Side-chain replacements in a minibinder for a PIN domain-containing protein

The target is a PIN domain-containing protein from Chlamydiia.

Target sequence: MQQTIALFGEAEKGETGALQLIRNVPQLNETLGHPPTESRGIYFAIQFLLFEQEVLYVRVKEEGFSTKDYLKGMKVLLKSKEIPPLSALCLPGVGDARIIDAACPVANAHGALFVTTEQDLYDYLTSLQLPDIE

Starting binder sequence: SPPPIAIVIPPTDDPRLLRRILEILREVRRLGLSPVERAEALAERFAELAEEFDAAGLGAPVRFGDDQVAVRGRLRRLR

This is the structural model for those sequences.
């Protein structure tokens, strides 16, 4: 089953906050350039593409921090009828509750899951005031 | 740098489920495991949690390349 994953990350080139549908590794390189140092986005994209997933890549200036770029991409993902069904959203570097809160309606609208990292999830959850439950 | 451990979670605002996820992360951190062992421990605990909460998608497999680790299915990087 072919799946499309929305992935936010840094890139060498391409408009920030804009969506690029990527189907293979050569196209990824042509569209977004070489992976920036320490960027997780291009790394995840390569992994998805090697396992025959399509990637809807949204370039952000700085992973986890460029809130405006994330919100711009989330708005398009939520409102555009040209977006293919998403099976997952992948947000490497993001523990910011504001970005996660904006991503939840997008994920719900598509029936998509989050793909995150252990550290990002930990950072998000520790920032919340979760009640103690016995 | 070793690749990060990828975790698949459903979108949720249920504070009970979020609390249990955090407890799992803390528990596994305390074990002092290697990256592979940590990925396995997380996958096992998230699979159990998914059954307990009937939380669709928690720990569901996402196919990655050789450098991925998935929560469910013990999808690990092979070298």
């Amino acid at each position: 089953m072919q799946q499309t994953i929305a992935l936010f990350g840094e890139a060498e080139k391409g408009e920030t906050g804009a969506l690029q549908l990527i189907r293979n590794v050569p196209q990824l390189n042509e569209t977004l350039g070489h992976p920036p140092t320490e960027s997780r986005g291009i790394y995840f994209a390569i992994q998805f593409l090697l396992f025959e997933q399509e990637v809807l890549y949204v370039r952000v200036k700085e992973e986890g921090f460029s809130t405006k770029d994330y919100l711009k991409g989330m708005k398009v993902l939520l409102k555009s009828k040209e977006i293919p069904p998403l099976s997952a959203l992948c947000l490497p570097g993001v523990g910011d509750a504001r970005i996660i809160d904006a991503a939840c309606p997008v994920a719900n609208a598509h029936g998509a899951l989050f793909v995150t990292t252990e550290q990002d999830l930990y950072d998000y959850l520790t920032s919340l005031q979760l009640p103690d439950i016995e | 740098s070793p690749p990060p451990i990828a975790i698949v979670i459903p979108p949720t605002d249920d504070p009970r489920l979020l609390r249990r996820i955090l407890e799992i992360l803390r528990e596994v951190r305390r074990l002092g495991l290697s990256p592979v062992e940590r990925a396995e421990a997380l996958a096992e605990r998230f699979a159990e949690l998914a059954e307990e909460f009937d939380a669709a998608g928690l720990g569901a497999p996402v196919r990655f390349g050789d450098d991925q680790v998935a929560v469910r299915g013990r999808l690990r990087r092979l070298r």

All structures and binding outcomes described here are computed predictions, not measurements.

Step 1 makes the binder replacements I21T, L25I and F64N. In the first helix, I21 and L25 together cover target L121, Y122 and L125, while loop residue F64 rests on target F44, Q47 and V115. Predicted affinity falls sharply from the starting design, with no reliable binding pose. Polar side chains at 21 and 64 probably suit these largely hydrophobic patches poorly.

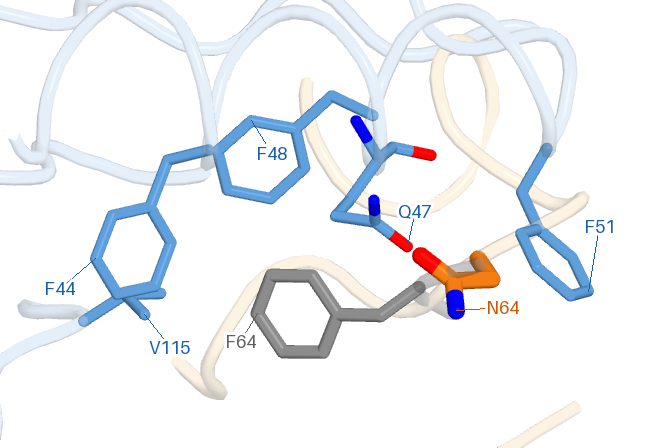
F64N, with the old side chain in gray, the new in orange, and target F44, Q47, F48, F51 and V115 in blue. These views use one predicted model apiece and draw its polar contacts as dashes; a bond that most other predictions lack is treated as absent in the text.

Step 2 returns to the starting design with P3W, R26W and V62M. P3 grazes target Y43, R26 grazes target Y122 and T126, and V62 has no lasting contact. The set is predicted to be deleterious. W3 meets target Y43 and Q47, and W26 meets target Y122, but the binder shifts and its I5 loses a backbone hydrogen bond to target E118. The added packing may not repay that loss.

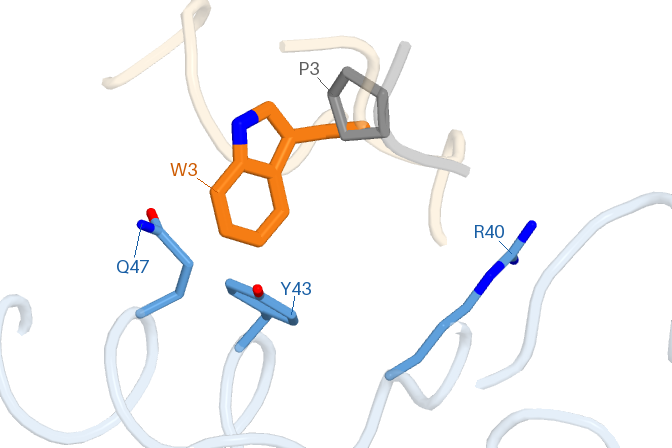
P3W beside target R40, Y43 and Q47.

Step 3 pairs A6G, in the strand that brushes target V115 and T116, with Q68M, at a third-helix position without steady contact. Predicted affinity falls, and the binder's placement becomes uncertain. Glycine is flexible and may loosen a strand that pairs with the target's backbone.

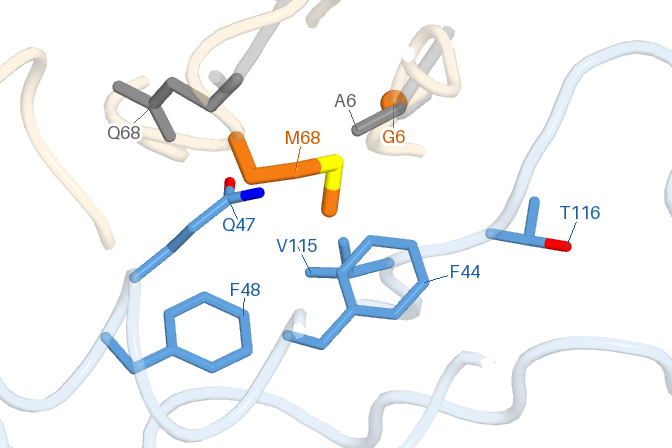
Q68M and A6G with target F44, Q47, F48, V115 and T116.

Step 4 alters loop neighbors with R63D and F64W. Only F64 holds the target steadily, at F44, Q47 and V115. The pair is predicted to be strongly deleterious, and no dependable pose emerges. Tryptophan may be too large here, or the charge reversal may disturb the loop.

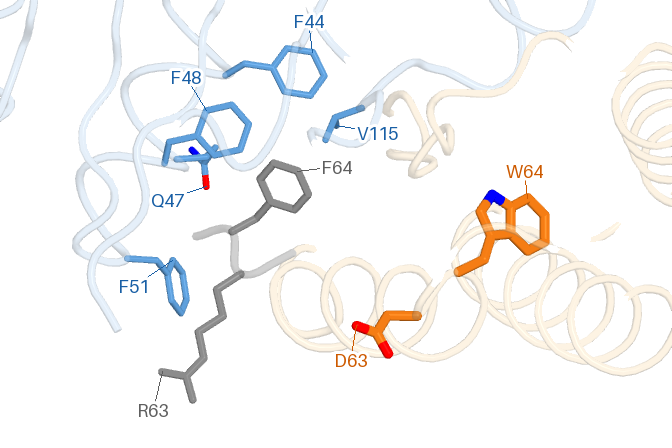
F64W and R63D near target F44, Q47 and V115.

Step 5 tries P15I and D66E. P15 lies against target P131, and loop residue D66 skims target F51. Predicted affinity drops steeply, leaving no clear pose. These modest contacts do not explain so large a fall, though proline may help start the first helix.

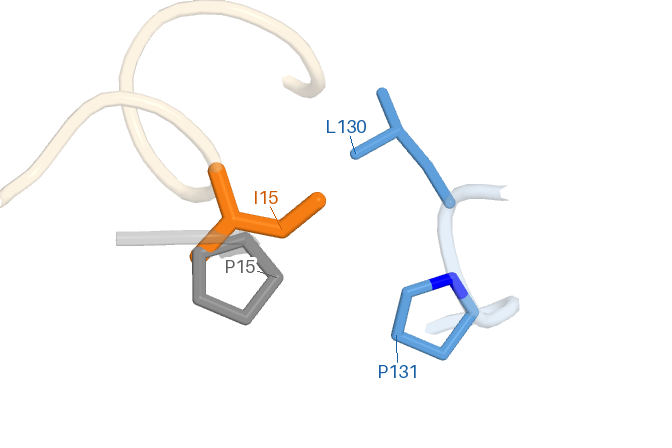
P15I beside target L130 and P131.

Step 6 combines P3V, I5L and L22I. P3 lightly touches target Y43, the I5 backbone bonds to target E118, and L22 sits on target Y122 and L125. A large fall in predicted affinity follows, without a trustworthy pose. One possible cause is that isoleucine, which branches close to the backbone, fits the helix less well than leucine.

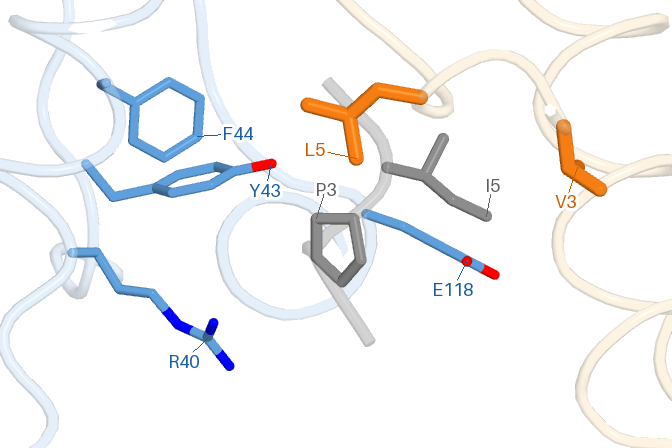
I5L and P3V with target R40, Y43, F44 and E118.

Step 7 introduces P11L, L25V and R38K. P11 nestles against target A107, N108 and F114, L25 contacts target L121 and Y122, and R38 forms a salt bridge with target E118. The combination is predicted to be deleterious, and its pose is uncertain. Leucine may relax the loop that proline constrains, while the shorter valine and lysine may reach their partners less well.

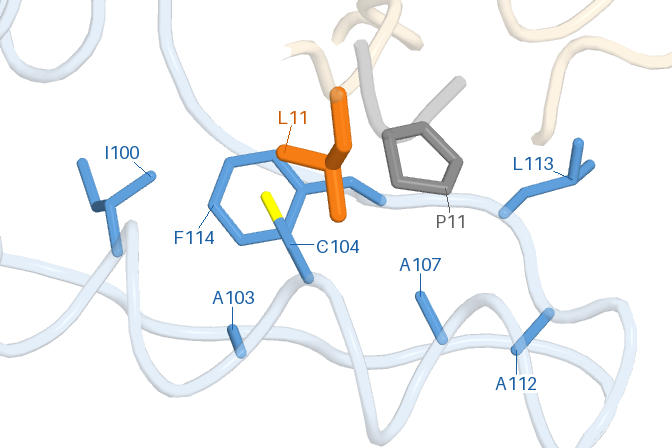
P11L among target C104, A107, L113 and F114.

Step 8 makes R19V and L22A in the first helix, where R19 pairs with the charge of target D132 and L22 covers target Y122 and L125. Predicted affinity falls a long way, and the binder cannot be placed reliably. Losing both a salt bridge and hydrophobic bulk is a plausible reason.

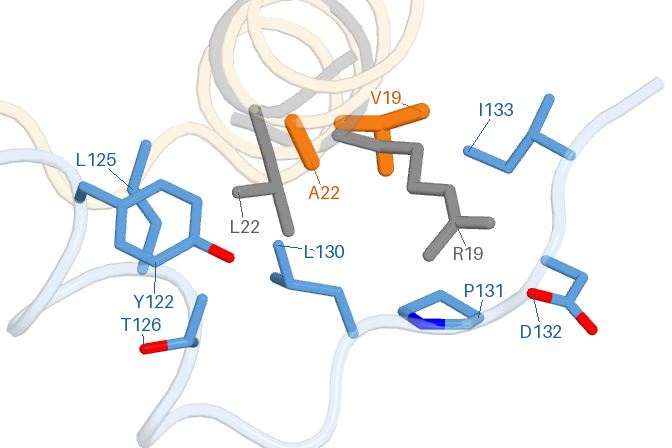
R19V and L22A facing target Y122, L125 and D132.

Step 9 brings together I7P, L18F and F64W. I7 bonds to the backbone of target T116 and touches target E118 and L121. L18 meets target L125 and L130, and F64 the patch around target F44. The set is predicted to be highly deleterious, with no convincing pose. Proline lacks an amide hydrogen and probably disrupts strand pairing, although the larger rings may contribute.

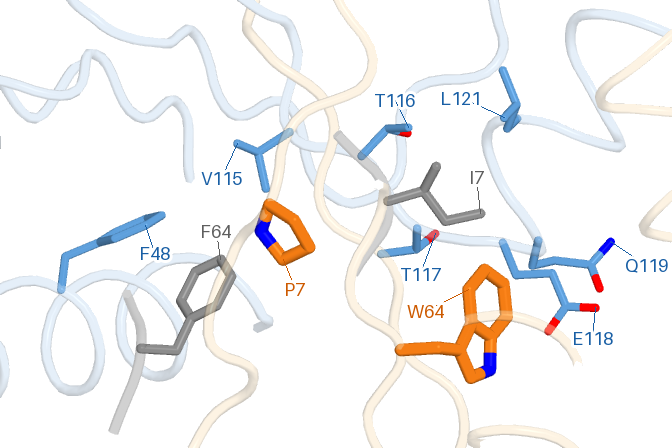
F64W and I7P with target F48, V115, T116, E118 and L121.

Step 10 tests I9L, V62T and F64Q. Strand residue I9 bonds to the backbone of target F114 and leans on target F114 and L121. V62 has no steady partner, and F64 covers target F44, Q47 and V115. Predicted affinity falls, and the pose is unresolved. Every variant lacking F64 has fared worse, suggesting that phenylalanine fits well, though it has never been replaced alone.

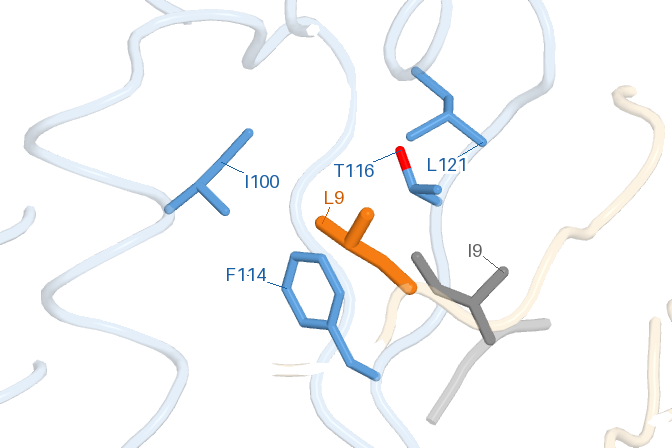
I9L among target I100, F114, T116 and L121.

Step 11 installs L18W and R19W, replacing a leucine against target L125 and L130 and an arginine paired with target D132. The predicted effect is strongly deleterious, and no firm pose is found. Tryptophan cannot keep the salt bridge, and two such large rings may crowd the helix face.

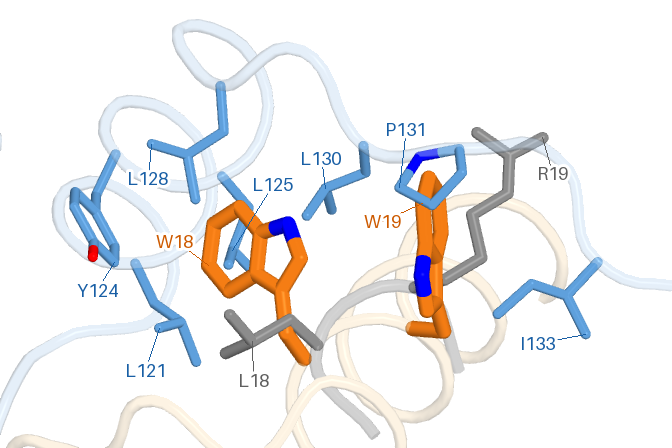
L18W and R19W near target L125, L128, L130 and P131.

Step 12 applies R29I and G57Q. R29 hydrogen-bonds to target Q119 and lies along target Y122, while loop residue G57 just reaches target L113. Predicted affinity falls greatly, with the placement in doubt. Isoleucine has no side-chain hydrogen-bond donor, and the loop may also need glycine's freedom.

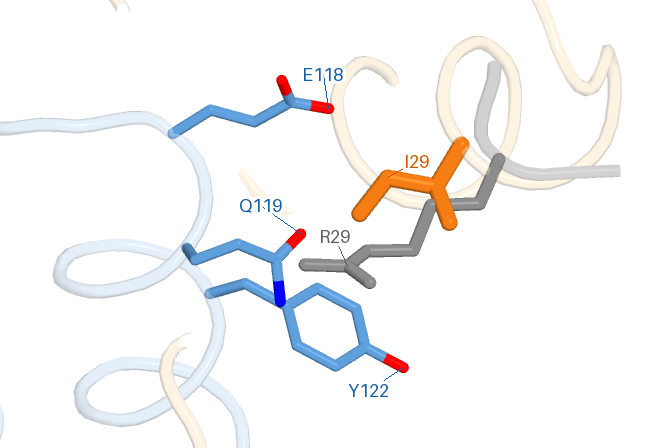
R29I beside target E118, Q119 and Y122.

Step 13 makes P4Y and L18F. P4 sits against target R40, F44 and T117, and L18 against target L125 and L130. The loss in predicted affinity is large, and no pose is credible. All the variants with an aromatic residue at 18 have lost ground, hinting at limited room, but each carries other replacements.

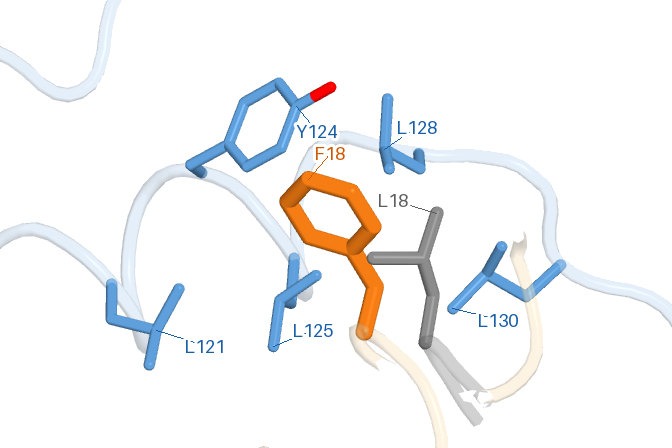
L18F among target L121, Y124, L125, L128 and L130.

Step 14 combines P2K, I9F and L22H. P2 has no regular contact, I9 engages target F114 and L121, and L22 engages target Y122 and L125. The trio is predicted to be severely deleterious and yields no settled pose. Phenylalanine may crowd the strand, and histidine may be too polar for its patch.

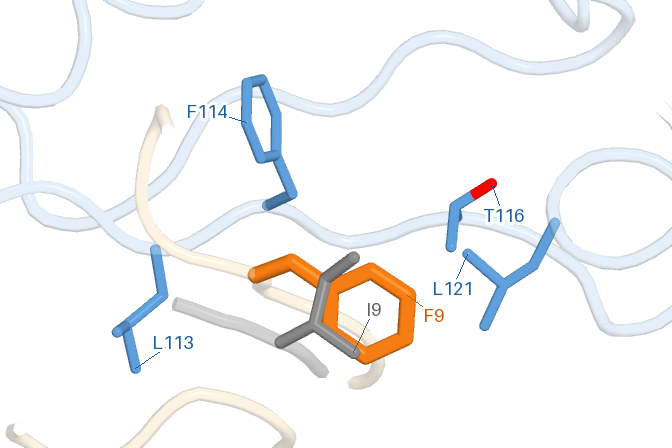
I9F with target L113, F114, T116 and L121.

Step 15 tries D13K in a loop and Q68F in the third helix, neither original residue having a steady target contact. Predicted affinity rises sharply, and this variant replaces the starting design as the running best. K13 lies against target D101 and C104, F68 grazes target F51, and binder P11 gains a backbone hydrogen bond to target N108. A positive charge near acidic D101 plausibly helps, though the two replacements are not tested separately.

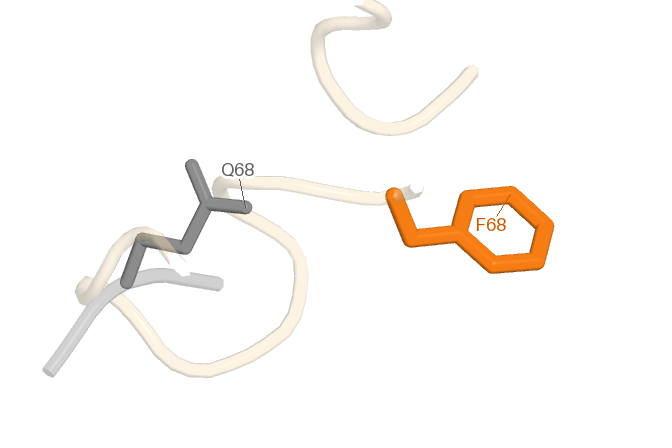
Q68F in the binder, with no target residue near enough to be drawn.

Step 16 adds I9L, A55V and R76N to the new running best. I9 contacts target F114 and L121, A55 has no steady partner, and R76 brushes target F51. The set is predicted to be strongly deleterious. L9 keeps the old contacts and adds target Y124, and binder L22 reaches target T126, while V55 and N76 hold nothing steadily. However, the pose shifts, and binder P11 loses target A107 and its bond to target N108. That displacement may outweigh the gains.

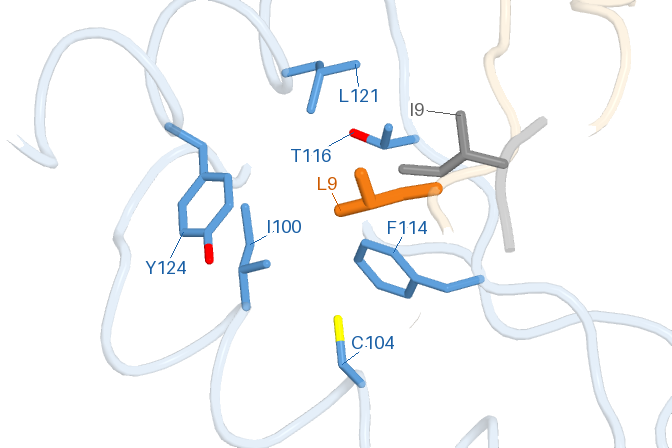
I9L with target F114, T116, L121 and Y124.

Step 17 makes A6V, E48R and R76N, again on the step 15 design. A6 skims target T116 and T117, E48 in the second helix has no lasting contact, and R76 skims target F51. The set is predicted to be beneficial and joins the running best. N76 hydrogen-bonds to target Q3, V6 also brushes target V115, and R48 finds no steady partner. Binder F68 now rests on target Q47 and F48, and binder L78 on target L113, although P11 loses its bond to target N108 and R16 leaves target I133. Better seating of the third helix is a likely reason. R76N was also present in step 16, so it does not guarantee a gain.

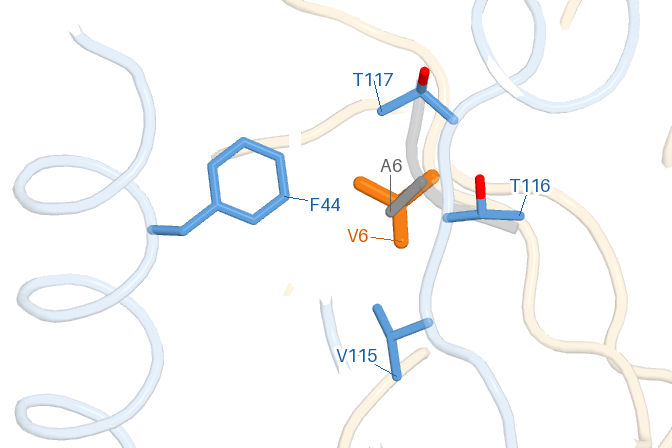
A6V near target F44, V115, T116 and T117.

Step 18 applies L22F and R29Q to that design. L22 covers target Y122 and L125, while R29 now forms a salt bridge with target E118 besides engaging target Q119 and Y122. Predicted affinity falls. F22 adds target T126, but Q29 keeps only target Y122, and binder R38 takes over the salt bridge. Binder F68 also loses target F48, and binder R79 its hydrogen bond to target L86. The extra aromatic contact probably fails to offset these losses.

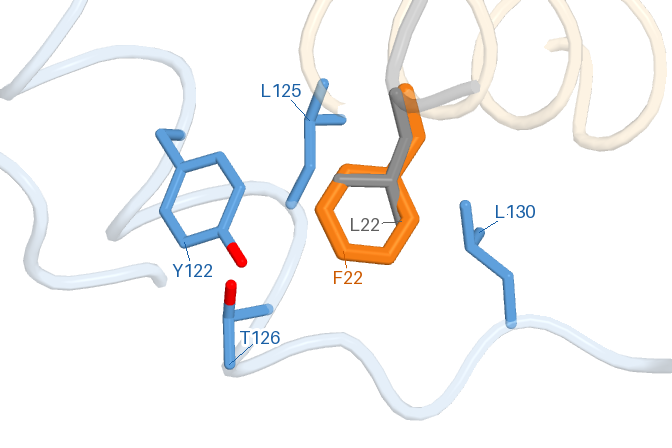
L22F beside target Y122, L125, T126 and L130.

The best design overall comes from step 17. It carries A6V, D13K, E48R, Q68F and R76N, has a confidently modelled interface, and far exceeds the start in predicted affinity.

Final binder sequence: SPPPIVIVIPPTKDPRLLRRILEILREVRRLGLSPVERAEALAERFARLAEEFDAAGLGAPVRFGDDFVAVRGRLNRLR

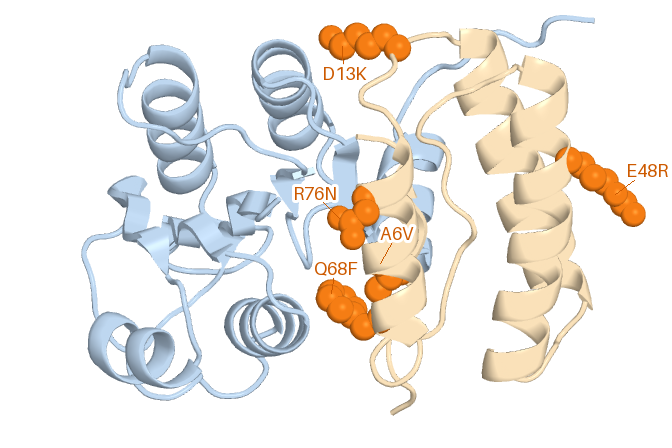
The final complex, with the target pale blue, the binder pale orange, and side chains that differ from the start as orange spheres.

The predictions favor a binder whose I5, I7 and I9 pair backbone to backbone with target E118, T116 and F114, flanked by prolines at 4 and 11. In the first helix, they favor aliphatic L18, I21, L22 and L25 over target L121, Y122, L125 and L130. Arginines border that patch, with R19 reaching target D132 and R29 reaching target E118 and Q119.

They also favor phenylalanines at 64 and 68 against the aromatic surface around target F44, F48 and F51, and lysine at 13 near target C104. The third helix extends the interface, with hydrophobic V69, L75 and L78 on target F51, V115 and L113, and polar R72, N76 and R79 bonding to target E52, Q3 and the L86 backbone.

Because replacements always came in groups, the cautions are inferences. The predictions disfavor glycine or proline within the strand, aromatic residues at 9, 18 or 22, smaller, polar or beta-branched substitutes on the hydrophobic helix face, and the loss of F64, R19 or R29. They also disfavor extra packing that comes with a shifted pose and lost backbone hydrogen bonds.